# An antibody Fv against sulfiredoxin

The binder covered a patch of helices and loops on a panarthropod sulfiredoxin, where many lysines and arginines lay among hydrophobic side chains. All structures and binding outcomes here were computed, and none was measured.

Target: MLKTSRLIYLSRRMTSIHAGNITEVHEMPFSEIIRPFKPELDEKKVKSLMKTLSDPETADQVPPIDVLWITGREGGNYYYSFGGCHRYTAHQRLKSEFVKVKLVKSTVQDLRCYLGSSTPDLK

Starting Fv: VH: EVQLVESGGGLVKPGGSLKLSCAASGFTLKDFDVSWVRQSPEKRLEWVATILNIDGWTYYPDSVKGRFTISRDNAKNTLYLQMSSLRSDDTAIYYCTREYSPRQPKGYWGQGTILTVSS VL: DIVVTQSPKFMSTSAGDRVSITCKARQDILQFLNWYQQKPGQSPKLLIYRANKRATGVPDRFTGSGSGTDFTLTISSVQSEDVADYFCQQDFTDYYTFGAGTKLELK

The predicted pose of the binder on its target:
Amino acid sequence: MLKTSRLIYLSRRMTSIHAGNITEVHEMPFSEIIRPFKPELDEKKVKSLMKTLSDPETADQVPPIDVLWITGREGGNYYYSFGGCHRYTAHQRLKSEFVKVKLVKSTVQDLRCYLGSSTPDLK
Amino acid sequence: EVQLVESGGGLVKPGGSLKLSCAASGFTLKDFDVSWVRQSPEKRLEWVATILNIDGWTYYPDSVKGRFTISRDNAKNTLYLQMSSLRSDDTAIYYCTREYSPRQPKGYWGQGTILTVSS
Amino acid sequence: DIVVTQSPKFMSTSAGDRVSITCKARQDILQFLNWYQQKPGQSPKLLIYRANKRATGVPDRFTGSGSGTDFTLTISSVQSEDVADYFCQQDFTDYYTFGAGTKLELK
């Protein structure tokens, strides 16, 4: 799990009896997320999120970050984030190894809507 | 066995340019946030540039913004600092640093390379 | 920029003494304050991160405390090898700042 490549080996843990209680949130290595745009931040919001994430009693109150999951033309997996800049930055400053995400299966064409001519060839 | 070895320091006239290098070994450079930090002759420490591992975003203080550029060559596992419009108050020892991580809570600093800006 | 102000500037003490160095941030930085030690002729070394966590290999006599704006580095029993400059540093934002340093000497 700490040795994961570009594939997500850690998903929401599904306990055998209680699988229905953990349905919408995936955890992935923070280092696998690609964020092309430098954020414009409200530092008060970032601080508030860092505080909430640092406290185990309140950490689950932070919504998962939306992540575009794109399969490249040779089967590679790519994970792009464009929204949630304050949540993303809070995790970055906390040096989080794993982050809660909502994976949205997407295409290179969807990615082109964000990056235009700067869209890389995803293999 | 993590090592950071800076090079490229020297004597430069005001207004001049110089590029510093930092060869990294014992780890993959792109997997960590890495920075340049300088120490003045008065022993004051000042952070001057960071490149983030995950997104490659760069950050600079106002004192050097627009004059300094941090970059990395992942194939050579080498960090760079391109400096231009140098001033006498840029005179310092320049350190290459690797930020600590929760898994490896040790900060790594090179031995530094000396830049002197003098007419 | 988030200014961090360190005191005292100089400290002279005897081996075995307990000493404290303070660092005050201009604004709330939660626990994101680090401490560095720089021995003569050497580059700085991380001692404490996240206000109170010892970096790898740091002796138990070094403890960090505080949060928000007020932080303290304590050396519970100063040894001769602790003669050094000590710096605090905030990494709460991507724009890091250092304190001016404290020089620790033995009498």
């Amino acid at each position: 799990m700490l040795k994961t490549s570009r594939l997500i080996y850690l998903s929401r843990r599904m306990t055998s009896i209680h699988a229905g209680n953990i349905t919408e949130v995936h955890e992935m290595p923070f280092s696998e997320i690609i964020r092309p745009f430098k954020p414009e931040l409200d530092e008060k919001k970032v601080k508030s999120l860092m505080k909430t994430l640092s406290d185990p009693e309140t950490a689950d109150q932070v919504p998962p970050i939306d992540v575009l999951w794109i399969t490249g033309r040779e089967g590679g997996n790519y994970y792009y984030s464009f929204g949630g800049c304050h949540r993303y930055t809070a995790h970055q400053r906390l040096k989080s190894e794993f982050v809660k995400v909502k994976l949205v299966k997407s295409t290179v064409q969807d990615l082109r809507c964000y990056l235009g001519s700067s869209t890389p060839d995803l293999k | 066995e993590v090592q950071l070895v800076e090079s490229g320091g020297g004597l430069v006239k005001p207004g001049g340019s110089l590029k510093l290098s930092c060869a990294a070994s014992g780890f993959t450079l792109k997997d960590f946030d890495v920075s340049w930090v300088r120490q003045s002759p008065e022993k004051r420490l000042e952070w001057v540039a960071t490149i983030l591992n995950i997104d490659g975003w760069t950050y600079y203080p106002d004192s050097v913004k627009g004059r300094f550029t941090i970059s990395r060559d992942n194939a050579k596992n080498t960090l760079y600092l391109q400096m231009s419009s140098l001033r006498s108050d840029d005179t310092a020892i320049y350190y290459c640093t690797r930020e600590y991580s929760p898994r490896q809570p040790k900060g790594y600093w090179g031995q530094g390379t000396i830049l002197t800006v003098s007419s | 920029d988030i200014v961090v102000t360190q005191s005292p500037k100089f400290m002279s003490t005897s081996a075995g003494d307990r000493v404290s160095i303070t660092c005050k941030a201009r604004q709330d930085i939660l626990q994101f304050l680090n401490w560095y030690q720089q021995k003569p002729g050497q580059s700085p070394k991380l001692l404490i991160y996240r206000a109170n966590k010892r970096a790898t290999g740091v002796p138990d006599r070094f403890t960090g405390s505080g949060s928000g704006t007020d932080f303290t580095l304590t050396i519970s029993s100063v040894q001769s090898e602790d003669v050094a400059d000590y710096f605090c540093q905030q990494d709460f934002t991507d724009y890091y700042t250092f304190g001016a340093g404290t020089k620790l000497e033995l009498k």

Numbering ran sequentially along each chain, without an antibody numbering scheme. Binder residues carry VH or VL, and unlabelled residues belong to the target. Each step was compared with the template, the best design up to that point.

## CDR-H2 and the loop from R35 to K38

Step 1, VH I54N, gave stronger predicted binding than the starting design. In CDR-H2, isoleucine had rested against F30 and S31, whereas asparagine hydrogen-bonded to Y88. A small amide probably suited the polar groups nearby. This variant became the template.

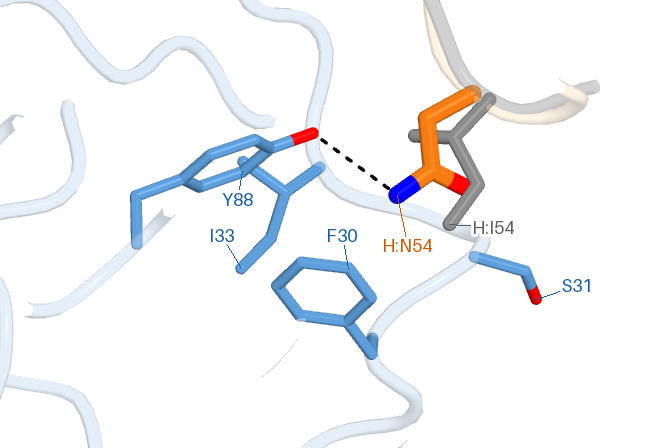
VH I54N near F30, S31 and Y88, with the old side chain gray, the new one orange and the target blue. Here and below, any dashes link polar atoms that lie close in one sampled model; the text goes by what most predictions agree on, which may be fewer bonds.

Step 2 combined VH W57E, VH P102D and VL D94E, and the predicted outcome was a large loss. No reliable pose emerged. In the template, VH W57 had lain against R35, F37, K38, P39 and Y88, VH P102 had touched K95, and VL D94 had paired with R93. Losing the broad indole surface was a plausible cause, though it was not tested alone.

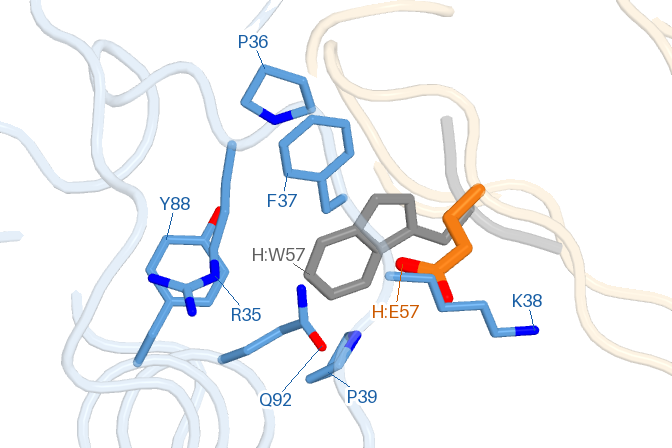
VH W57E, laid onto the template's pose, with R35, F37, K38 and Y88.

## The VL loops and the surface around M50

In step 3, VL F32V with VL F92I rendered the binder less potent in the prediction. VL F32 in CDR-L1 had covered M50 and L94, but valine only grazed M50, probably because it was too short. VL I92 in CDR-L3 still met K47 and M50 and added a backbone hydrogen bond to R93. Nearby, VL D28 traded its salt bridge with K47 for a backbone hydrogen bond.

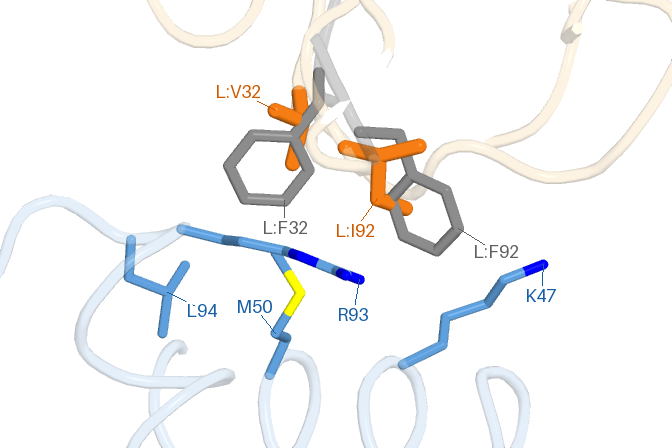
VL F92I and VL F32V with K47, M50, R93 and L94.

For step 4, VH Y59F, VL F32P and VL D94Y, the computed verdict was much worsened binding. VH F59 kept the contact with K38, but proline, like valine, scarcely reached M50. VL Y94 lay against T89, Q92 and R93 and hydrogen-bonded to Q92, at the expense of the R93 salt bridge. Either VL replacement could have been costly.

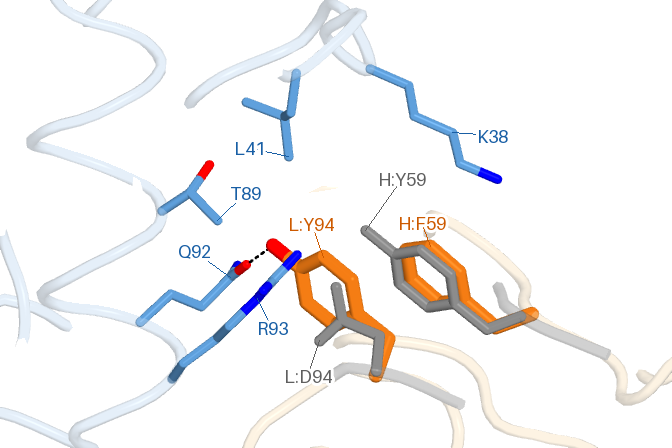
VL D94Y and VH Y59F with K38, T89, Q92 and R93.

With VL A55Q in step 5, binding was expected to decrease relative to the template. Neither side chain at this CDR-L2 position made lasting contact with the target, so the contacts offered no explanation.

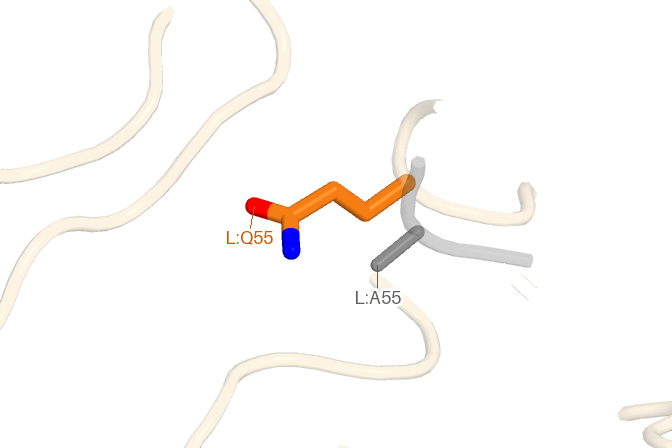
VL A55Q, with no target residue close enough to be drawn.

## The surroundings of Y88 and K95

Step 6, VH D33N with VH N54Y, was predicted to be roughly equivalent to the template. VH residue 33 lost a marginal contact with K95, and VH Y54 only brushed S31, giving up the hydrogen bond to Y88. VH L52 also left Q92, and VH W57 lost its bond to the R35 backbone. The Y88 bond was therefore unlikely to be the whole explanation for step 1. The template was kept.

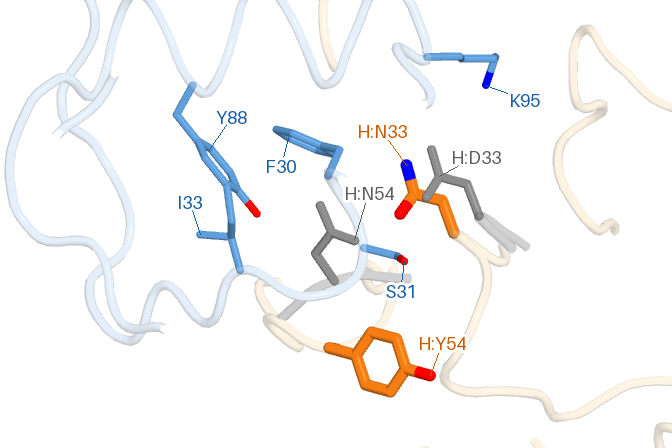
VH N54Y and VH D33N with S31, Y88 and K95.

For VL D91E in step 7, the predicted outcome was essentially no change. Aspartate in CDR-L3 had hardly reached K95, while the longer glutamate formed a salt bridge. The cost of stripping water from both charges may have offset their attraction, and the replacement was not kept.

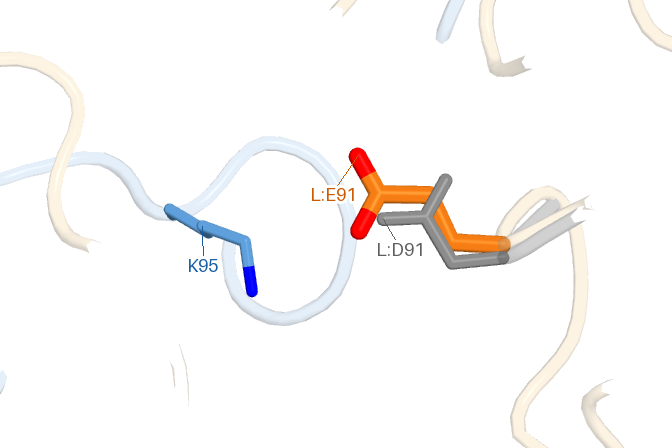
VL D91E beside K95.

## The helix at K47 and the stretch from Q92 to K95

In step 8, VH L52I, VL F32Y and VL F92D rendered the binder far less potent by computation, with no dependable pose. The original residues had contacted Q92, the M50 and L94 pair, and the K47 and M50 pair, respectively. A hydroxyl and a charge beside M50 may have disrupted a hydrophobic contact.

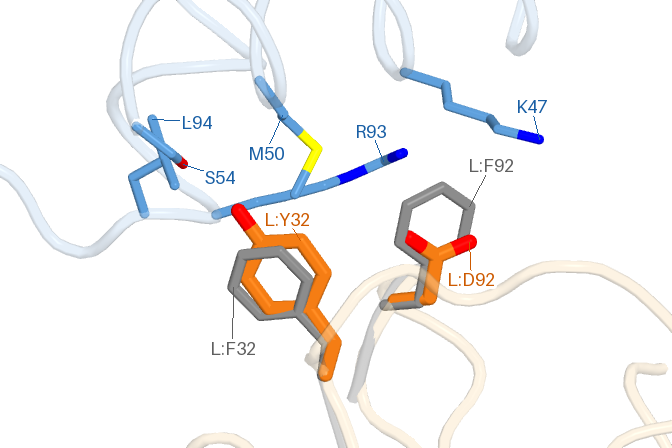
VL F92D and VL F32Y, laid onto the template's pose, with K47, M50 and L94.

For step 9, VH Y100W, VL F32L and VL F92L, the computed verdict was improved binding. VH W100 in CDR-H3 stayed against K95 and added a backbone hydrogen bond to it. VL L32 held M50 but lost L94, while VL L92 kept K47 and M50 and gained a backbone bond to R93. That bond and the loss of the VL D28 salt bridge had also appeared in step 3, so neither distinguished the outcomes. Leucine's longer reach than valine may have mattered. All three replacements entered the template.

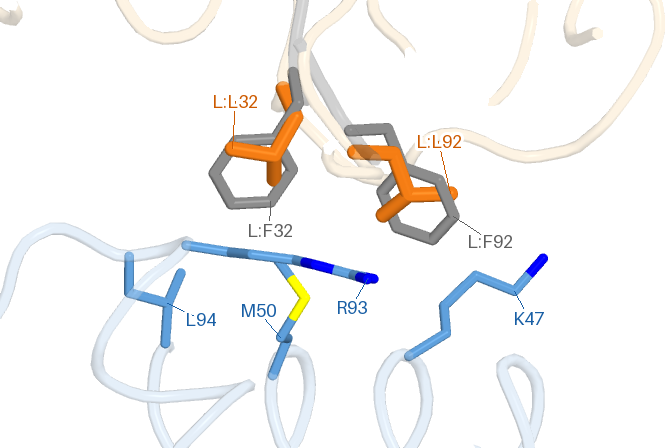
VL F92L and VL F32L with K47, M50, R93 and L94.

With VL L32M and VL Y95V in step 10, binding was expected to increase. The long, flexible methionine kept M50 and recovered L94. VL residue 95 had no persistent target contact before or after, though an indirect effect remained possible. Both replacements were carried forward.

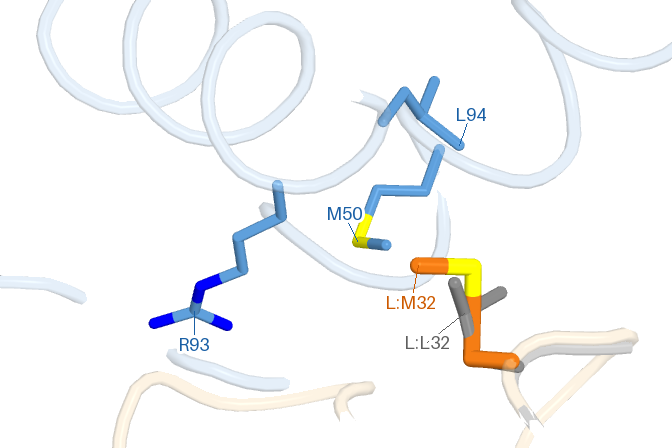
VL L32M with M50, R93 and L94.

## CDR contacts across the interface

Step 11, VH D55E, VH Y59E and VL D28W, was predicted to bind far more weakly than the template, and its pose was uncertain. VH D55 had hydrogen-bonded to Y88 and the R35 backbone, VH Y59 had leaned on K38, and VL D28 had again been paired with K47. Tryptophan could not supply that charge, but the blame could not be assigned to one replacement.

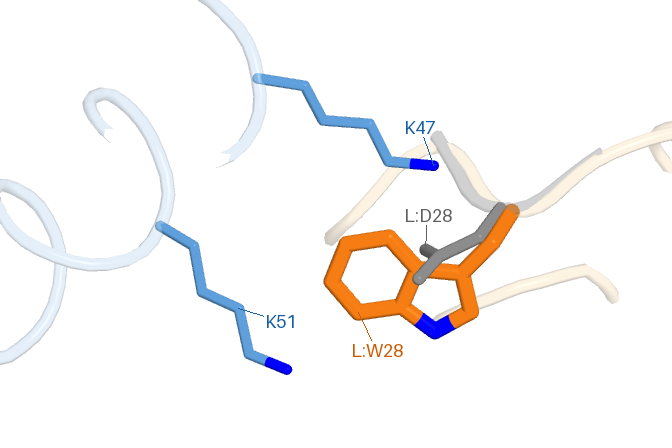
VL D28W, laid onto the template's pose, with K47 and K51.

For step 12, VH P102M, VH R103K and VL Y96K, the predicted outcome was little change. VH M102 reached E97 as well as K95, while VH K103 exchanged arginine's salt bridge with E97 for a backbone hydrogen bond. VL residue 96 stayed clear of the target. Gains and losses may have balanced, and the template stood.

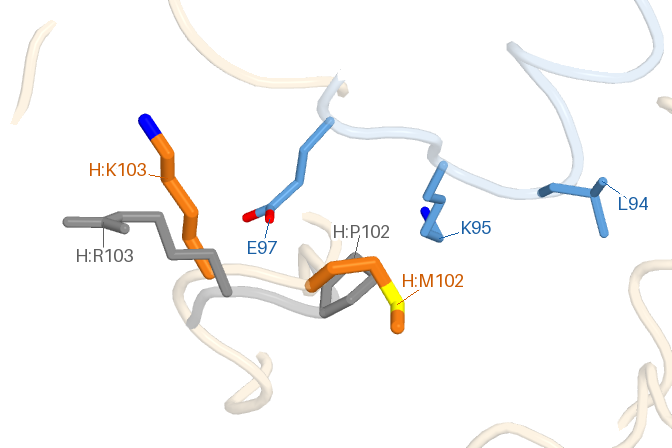
VH P102M and VH R103K with L94, K95 and E97.

In step 13, VH L29I with VL L92F left the binder neither more nor less potent in the prediction. VH residue 29 made no stable contact in either form. VL F92 reproduced leucine's contacts with K47, M50 and R93, suggesting that either hydrophobic side chain fitted. Neither replacement was kept.

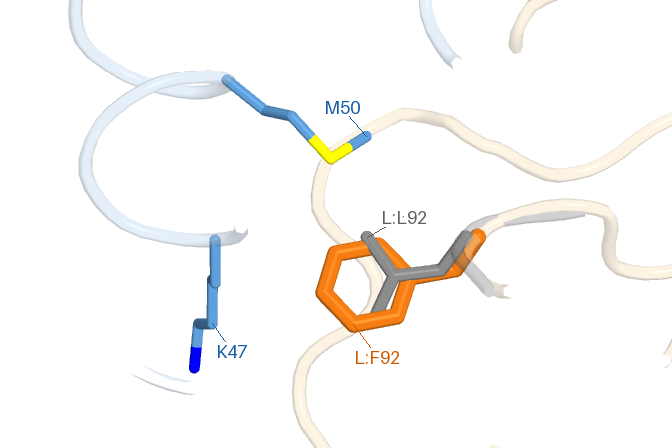
VL L92F with K47 and M50.

For step 14, VH L52I with VH W100Y, the computed verdict was steady binding. VH residue 52 still only skimmed Q92. VH Y100 lay against K95 without the backbone hydrogen bond, and VL R50 gained contact with L94. Tryptophan thus appeared dispensable, although the template retained it.

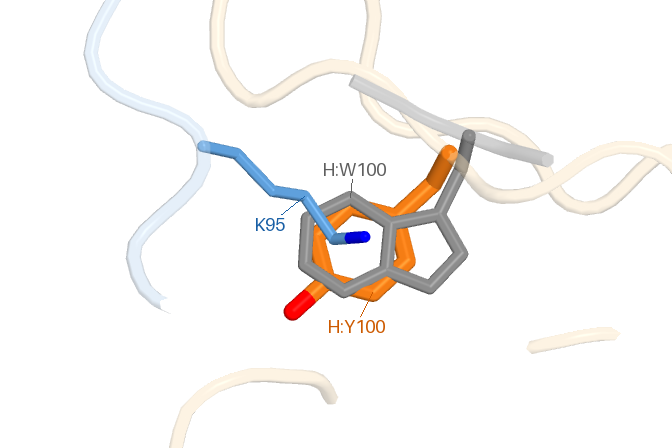
VH W100Y beside K95.

## The complex and the target's preferences

The best design came from step 10 and carried VH I54N, VH Y100W, VL F32M, VL F92L and VL Y95V. It was predicted to bind far better than the starting Fv, with a confidently modelled interface. In this model, VH N54 bonded to the S31 backbone instead of Y88.

Final Fv: VH: EVQLVESGGGLVKPGGSLKLSCAASGFTLKDFDVSWVRQSPEKRLEWVATILNNDGWTYYPDSVKGRFTISRDNAKNTLYLQMSSLRSDDTAIYYCTREWSPRQPKGYWGQGTILTVSS VL: DIVVTQSPKFMSTSAGDRVSITCKARQDILQMLNWYQQKPGQSPKLLIYRANKRATGVPDRFTGSGSGTDFTLTISSVQSEDVADYFCQQDLTDVYTFGAGTKLELK

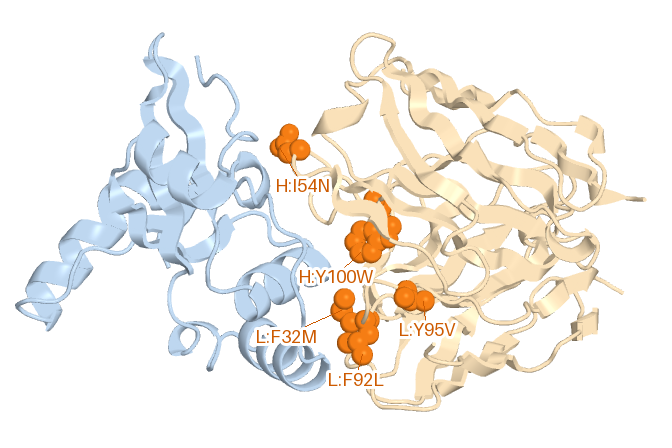
The whole final complex, with the target pale blue, the binder pale orange and side chains that differ from the start as orange spheres.

The predictions favored hydrophobic cover for M50 and L94, with methionine at VL 32 and leucine or phenylalanine at VL 92. They favored aromatics along the lysines: VH W57 and VH Y59 at K38, and tryptophan or tyrosine at VH 100 against K95. Asparagine was preferred to isoleucine at VH 54. The best design also kept VH D55 at R35 and Y88, and salt bridges from VL D28 to K47, VL D94 to R93 and VH R103 to E97.

The predictions disfavored glutamine at VL 55 and, on evidence from combined replacements, valine, proline or tyrosine at VL 32. Despite the basic surface, they also argued against exchanging the aromatics at VH 57, VH 59 or VL 92 for acids, since every variant that did so lacked a reliable pose.